Substitutions in a minibinder against Protein yippee-like

The target was Protein yippee-like, from Mesangiospermae.

Target sequence: MDRLVNKPDLLSFYIASKIPVSESTRQELLEIDRISYRLRREIELLEKFDCVRCKNCQTVIGKRSEMLVMSTEGPLGAYVNPRGYVHEIMTLYRANGLALIGPPNKEYSWFPGYAWTITDCATCETQMGWLFTTTNRKLKPRSFWGIRCSQVADDMQ

Starting binder: GMTKKEKIDLRYYLIGLGLLKKESQIRKRAEKYGWSEKRVEEMVLVAIYQALPPIKKILKEDE

Predicted complex (target, then binder):
Amino acid sequence: MDRLVNKPDLLSFYIASKIPVSESTRQELLEIDRISYRLRREIELLEKFDCVRCKNCQTVIGKRSEMLVMSTEGPLGAYVNPRGYVHEIMTLYRANGLALIGPPNKEYSWFPGYAWTITDCATCETQMGWLFTTTNRKLKPRSFWGIRCSQVADDMQ
Amino acid sequence: GMTKKEKIDLRYYLIGLGLLKKESQIRKRAEKYGWSEKRVEEMVLVAIYQALPPIKKILKEDE
């Protein structure tokens, strides 16, 4: 029993150390006595910060919990366009509040077998990234979204 | 046998160990591929979000 008391604390203290919250909020988490109460508060905070929002207008466009790996770069990667500009891209299973601009284009795609279509925030027209689609039935998923990290609101407190 | 409380505490602990192991794996890849600390921190946060469903299940049983 005594051996396990500090072990279950590991999870809740680990999460407290990683949540992008203010110093005062982190102190409040550390002051909670019960592991289950600390975890419940941490989950509440994490669910408020799960949303991916347009930097310009704050429209919710996706969730961090819905990121996927599409390359060796992971769910957050750096990709270089033909002009040499580097984009940090988060890749998502699902996104909302976005408008597609023009037809799909296969040229210079970062993801072999996928065409890209420019995607703007439907509310404020900020260029948010791309929808990647494929006609190759062997590729999964059939589509996914690439969102420019530079255009995502910073939820740090 | 273990008591109910001991089983719950063990499940919290195992998820915590899993997250530490996942972070170690992320940081090894970050060193190999030159990833920024910010990118590492965001990948760790994604791993935490993906662990929430099992944590919530344990919390309901811990009531």

All structures and outcomes here came from computational prediction, and none from experiment.

The first mutant combined Glu23→Pro, Arg27→Lys and Gln50→Leu. Substitutions are always in the binder, and the residues they contact are the target's. Glu23 had hydrogen-bonded to Tyr14 and paired with Lys18, Arg27 had sat near that like-charged lysine, and Gln50 had grazed Met67. This mutant was flagged as probably far looser than the working design, here the starting binder. The pose shifted, positions 23 and 27 made no steady contact, and Leu50 met Ser65. Proline may have distorted the first helix.

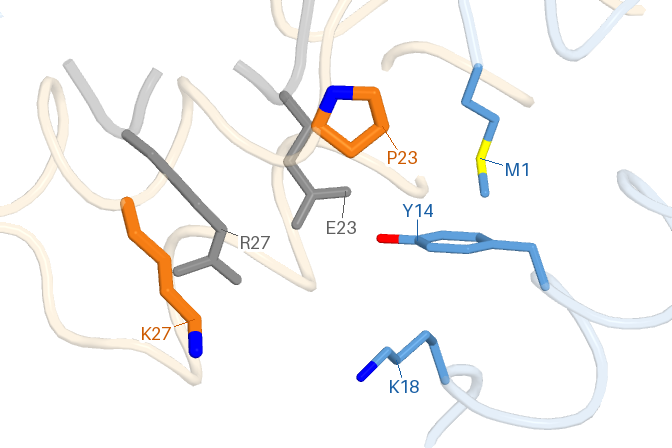
Glu23→Pro and Arg27→Lys with target Tyr14 and Lys18, showing old side chains in gray, new ones in orange and target residues in blue. In every panel, a dashed line is a polar contact in that particular model; a bond that most other predictions lack is treated as absent in the text.

Next came Leu20→Pro, Glu23→Gln and Arg39→Lys. Leu20 had lain against Leu10 and Tyr14, Glu23 had held Tyr14 and Lys18, and Arg39 had paired with Glu73 and bonded to the Glu73 and Leu76 backbone. Predicted engagement was comparable to the working design, which stayed. Pro20 kept only Tyr14, but Gln23 hydrogen-bonded to both partners and Lys39 retained arginine's polar links, which probably cushioned the change.

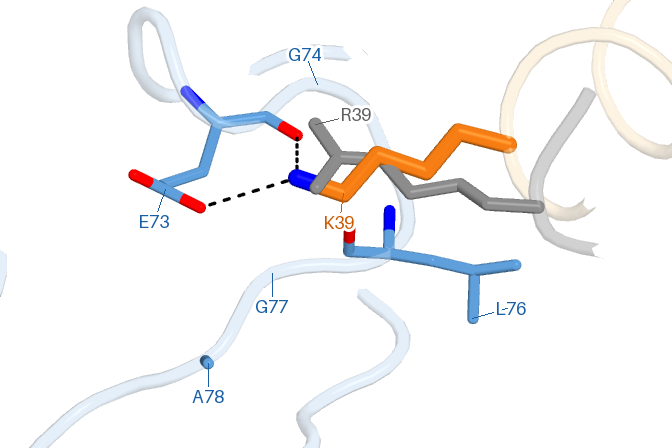
Arg39→Lys with target Glu73, Leu76 and Gly77.

Ile55→His and Lys56→Asn altered the second helix, where Ile55 had rested on Leu11 and Leu39, and Lys56 had touched Ile43 and paired with Glu47. The prediction amounted to a large setback. The binder adopted a different pose, with both new residues bonding to the Val80 backbone. Polar replacements probably suited the original hydrophobic patch poorly.

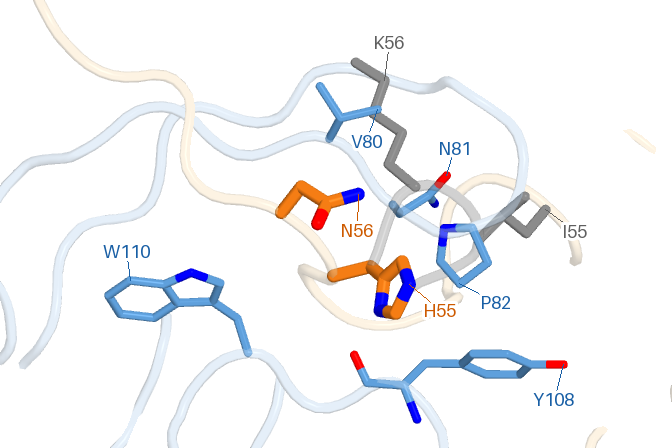
Ile55→His and Lys56→Asn near target Val80, Asn81 and Tyr108, with the old binder overlaid on the new pose.

Ile15→Met replaced a contact with Leu11, and Ser36→Asp changed a loop residue with no steady partner. The mutant was predicted to bind about as well and was not kept. Met15 still met Leu11 and Asp36 stayed free, suggesting that another hydrophobic side chain could serve at 15.

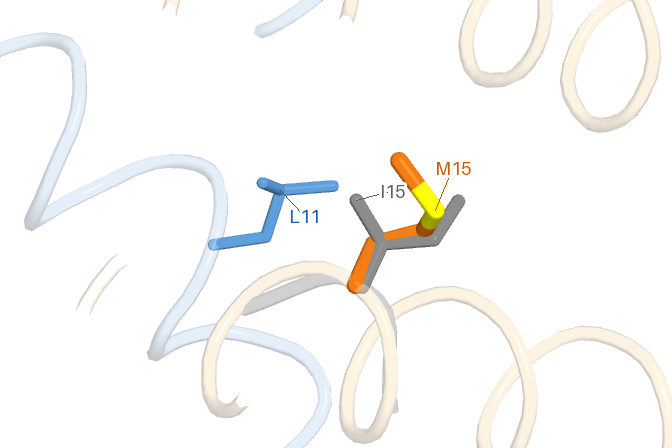
Ile15→Met with target Leu11.

Glu6→Ile, Glu42→Leu and Leu52→Gln replaced residues that had touched Leu4, Leu76 and Leu46, respectively. The flag here was for probably much looser binding. No reliable pose emerged, leaving no contacts to interpret. Putting polar glutamine against Leu46 was a plausible cause, though not an isolated one.

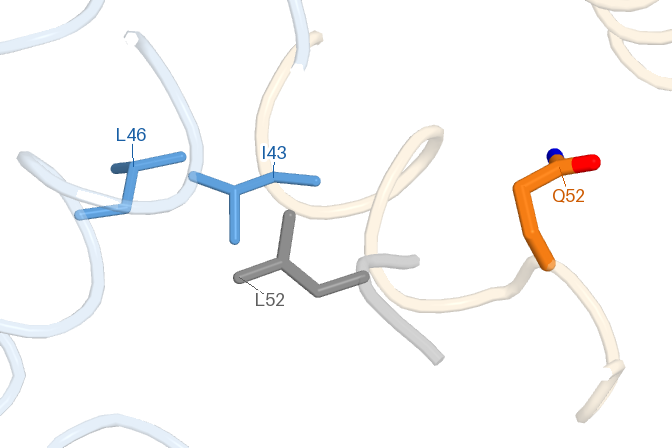
Leu52→Gln near target Ile43 and Leu46, with the mutant overlaid on the earlier design's pose.

Glu6→Lys and Arg39→Glu reversed charges beside Leu4 and Glu73, while Val46→Ser changed a residue resting on Met67. Modelled engagement was similar, so the working design stood. Lys6 lost contact, Glu39 kept only Leu76, and Ser46 bonded to the Arg64 backbone. Arginine's salt bridge appeared dispensable, perhaps helped by new contacts from binder Tyr33 and Trp35 to Thr72.

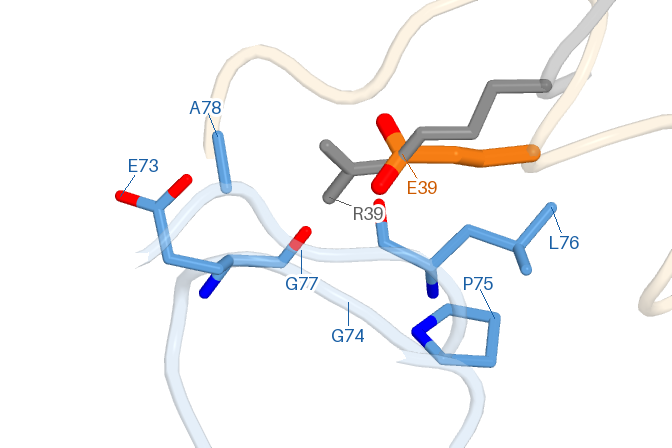
Arg39→Glu with target Glu73, Leu76 and Gly77.

Gly16→Met and Leu45→Ile followed. Gly16 had brushed Leu10 and Leu11, and Leu45 had sat on Pro20. In sum, the change was computed to be neutral and was dropped. Met16 leaned on both leucines and Ile45 added Lys18, but binder Tyr13 and Leu17 lost Leu10, possibly cancelling the gain.

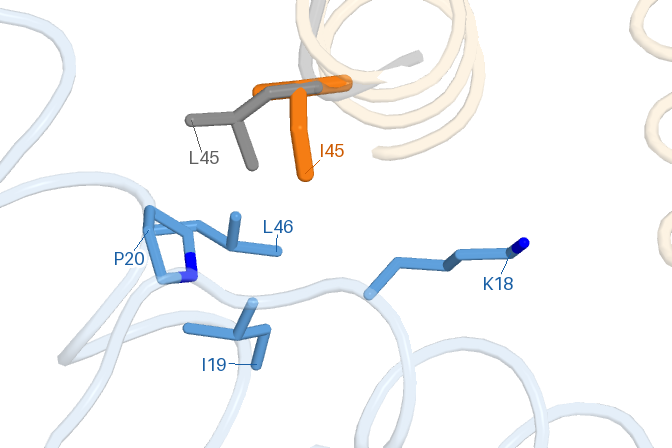
Leu45→Ile with target Lys18, Pro20 and Leu46.

Tyr13→Leu and Leu19→Phe were tried together. Tyr13 had covered Lys7 and Leu10, and Leu19 had touched Tyr14. This mutant was expected to bind about equally well and was set aside. Leu13 kept only Lys7, while Phe19 added Leu11. The tyrosine ring seemed inessential.

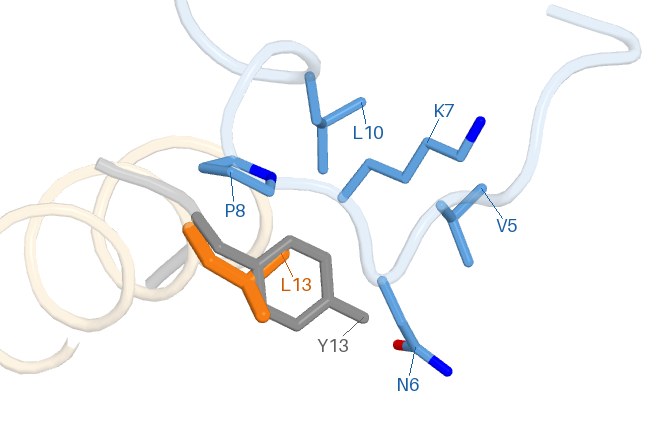
Tyr13→Leu with target Lys7 and Leu10.

Arg27→Asp reversed the charge near Lys18, and Glu63→Tyr replaced a terminal residue that had skimmed Arg40. The pair was flagged as probably indistinguishable from the working design, which remained. Neither new residue made steady contact, so both positions looked peripheral.

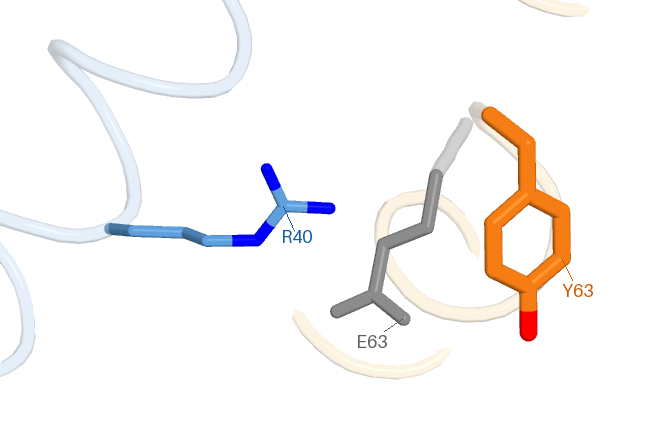
Glu63→Tyr with target Arg40.

Glu23→Asn, Arg39→Lys and Glu63→Asp shortened the side chains facing Tyr14 and Lys18, Glu73 and Leu76, and Arg40, respectively. The predicted effect on engagement was negligible, and none was kept. Asn23 hardly reached its partners, Lys39 still paired with Glu73, and Asp63 paired with Arg40. Either Glu23's bonds mattered little or the new salt bridge compensated.

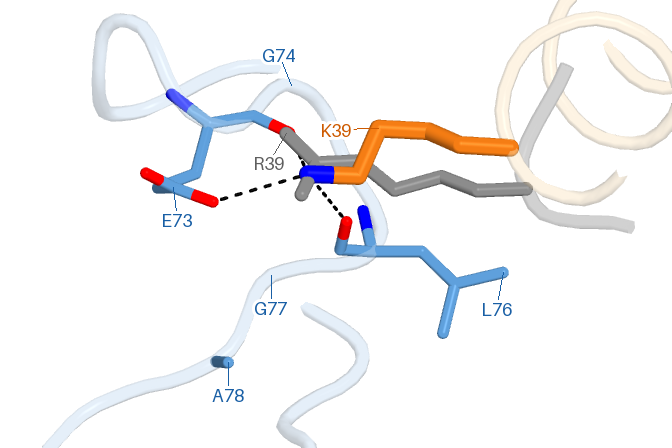
Arg39→Lys with target Glu73, Leu76 and Gly77.

Glu23→Tyr, Tyr49→Phe and Glu63→Lys changed the residues by Tyr14 and Lys18, by Leu46, and by Arg40. Tyr49 had also nestled against Asp50, Arg64 and Ser65, hydrogen-bonding to the backbone of Leu46, Phe49 and Asp50. The computed result was a severe setback. No pose could be placed with confidence. Phenylalanine lacks the hydroxyl for those bonds, a likely cost, although the other substitutions could have contributed.

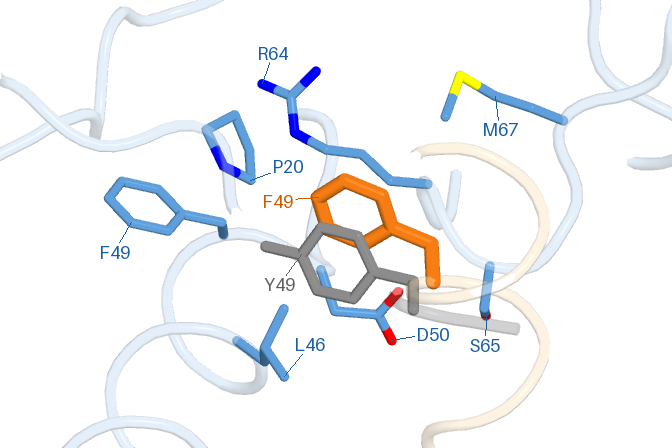
Tyr49→Phe with target Leu46, Phe49, Asp50, Arg64 and Ser65.

Tyr12→Met and Ile15→Met both faced Leu11, and Tyr12 had also touched Pro8, Ile35 and Leu39. The mutant was predicted to bind much as before and was not adopted. Met12 lost only Ile35 and Met15 kept Leu11, suggesting that hydrophobic coverage mattered more than a ring.

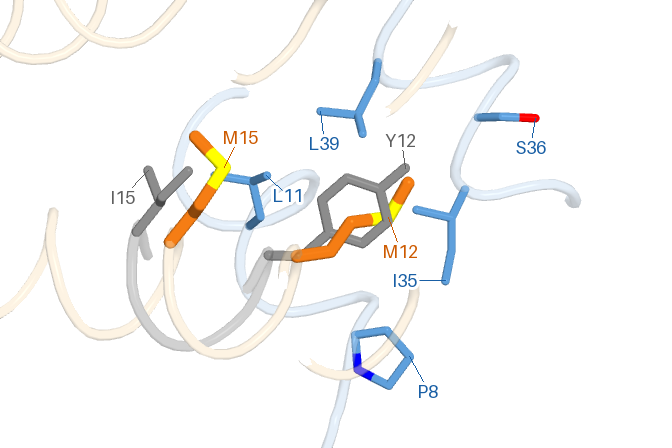
Tyr12→Met and Ile15→Met with target Pro8, Leu11, Ile35 and Leu39.

Met43→Leu and Leu45→Phe replaced residues lying on Pro75 and Pro20, respectively. They were flagged as probably making no difference, and the working design stayed. Leu43 added Leu76, and Phe45 added Leu46, Phe49 and Met156. The contacts did not explain why this brought no gain.

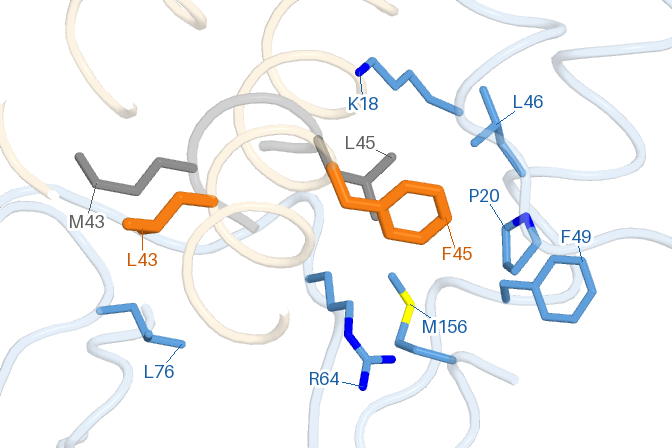
Leu45→Phe and Met43→Leu with target Pro20, Leu46, Phe49, Leu76 and Met156.

Asp9→Val, at a contact with Pro8, was paired with Arg27→Asp, near Lys18. Computed engagement was comparable, and neither was retained. Val9 still touched Pro8 and Asp27 again had no steady partner. Removing the like charge apparently offered little.

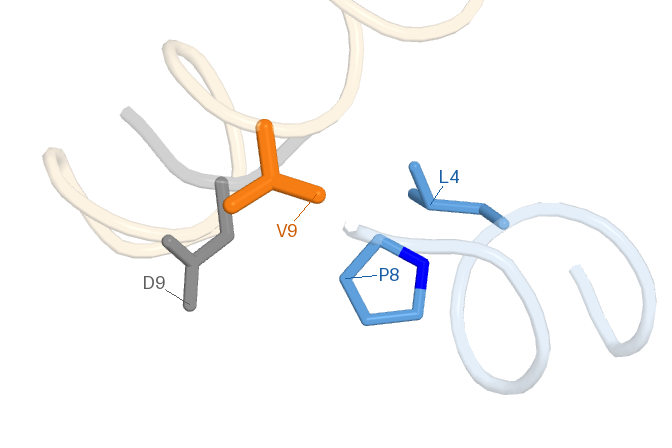
Asp9→Val with target Leu4 and Pro8.

Lys56→Leu and Leu59→Met came next. Lys56 had engaged Ile43 and Glu47, and Leu59 had lain across Ser36, Leu39 and Arg40. The prediction was for a neutral change, leaving the working design in place. Leu56 kept Ile43 without the salt bridge, and Met59 traded Ser36 for Ile43. Nonpolar contact seemed sufficient here.

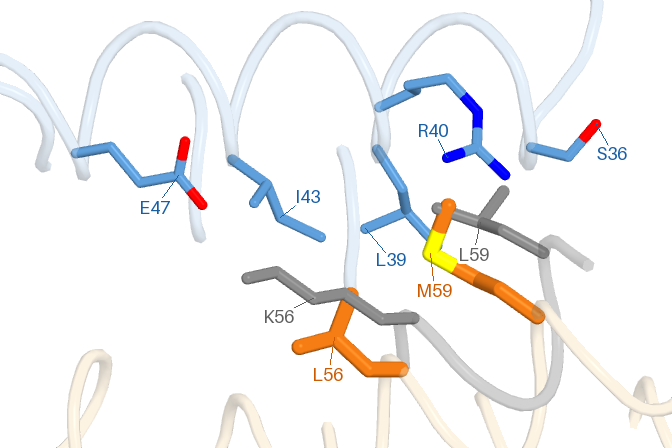
Leu59→Met and Lys56→Leu with target Leu39, Arg40, Ile43 and Glu47.

Arg39→Lys, Val44→Ile and Gln50→Trp were combined. Arg39 had held the Glu73 and Leu76 region, Val44 had touched Lys18, and Gln50 had only grazed Met67. This mutant was predicted to bind better and became the working design. Lys39 kept just Leu76, and Ile44 added Tyr14. Trp50 bonded to the Met67 backbone and spread over Met67, Leu68, Val69 and Pro75. Its large ring, which can also donate a hydrogen bond, plausibly suited this largely nonpolar loop, though no mutant tested it alone.

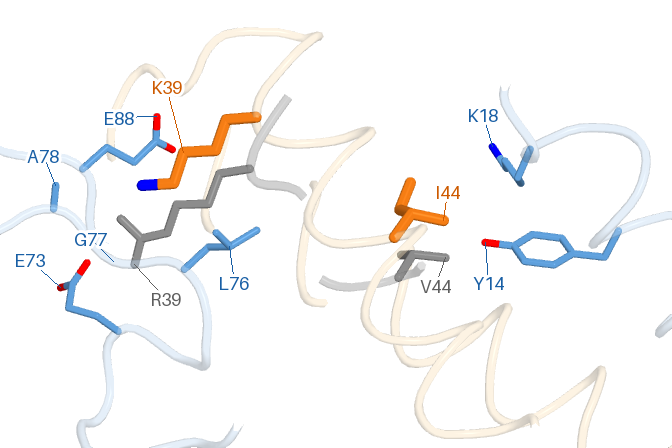
Arg39→Lys and Val44→Ile with target Tyr14, Lys18, Glu73 and Leu76.

Tyr13→Lys and Tyr33→Lys were made on that background. Tyr13 had covered Lys7 and Leu10, while Tyr33 had no steady partner. The pair was flagged as probably tighter than the working design and was carried forward. Lys13 only brushed Lys7, Pro8 and Leu10, whereas Lys33 formed a salt bridge with Glu73. That pairing may have helped, but the two substitutions were not separated.

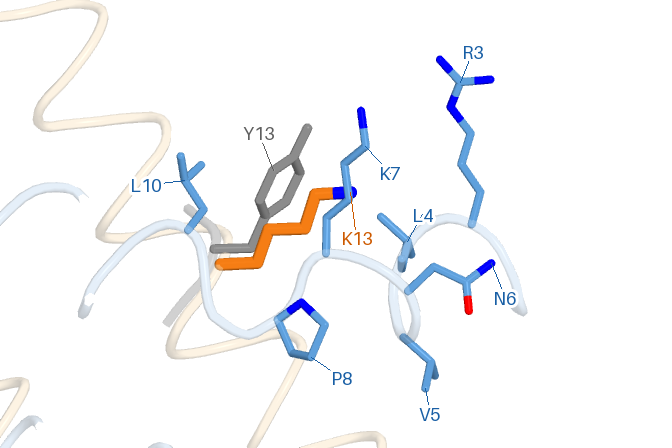
Tyr13→Lys with target Lys7, Pro8 and Leu10.

This last mutant was the best overall, carrying Tyr13→Lys, Tyr33→Lys, Arg39→Lys, Val44→Ile and Gln50→Trp. It was predicted to bind better than the start, with a confidently modelled interface.

Final binder: GMTKKEKIDLRYKLIGLGLLKKESQIRKRAEKKGWSEKKVEEMILVAIYWALPPIKKILKEDE

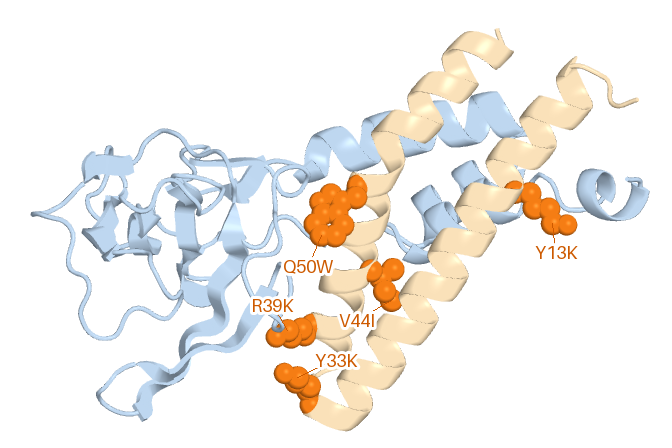
The final complex, with the target in pale blue, the binder in pale orange and the changed side chains as orange spheres.

For this target, the predictions favored hydrophobic side chains at binder positions 12, 15, 19, 48, 52, 55 and 59, covering the helical surface around target Leu11, Tyr14, Leu39 and Leu46. Nonpolar swaps at 12, 15, 19 and 59 were tolerated. They also favored keeping Tyr49 for its backbone hydrogen bonds, and a side chain at 56 able to rest on target Ile43. The improved designs placed tryptophan at 50 against target Met67 and Pro75, and isoleucine at 44 against target Lys18. The best also paired lysines at 33 and 39 with target Glu73 and Glu88, although charge at 39 seemed optional. Position 23 accepted glutamate, glutamine or asparagine, and changes at 27 and 63 generally mattered little.

The predictions argued for avoiding polar replacements at 52 and 55, loss of the Tyr49 hydroxyl, and proline or tyrosine at 23. Each came from a combined mutant, so the individual blame remained an inference.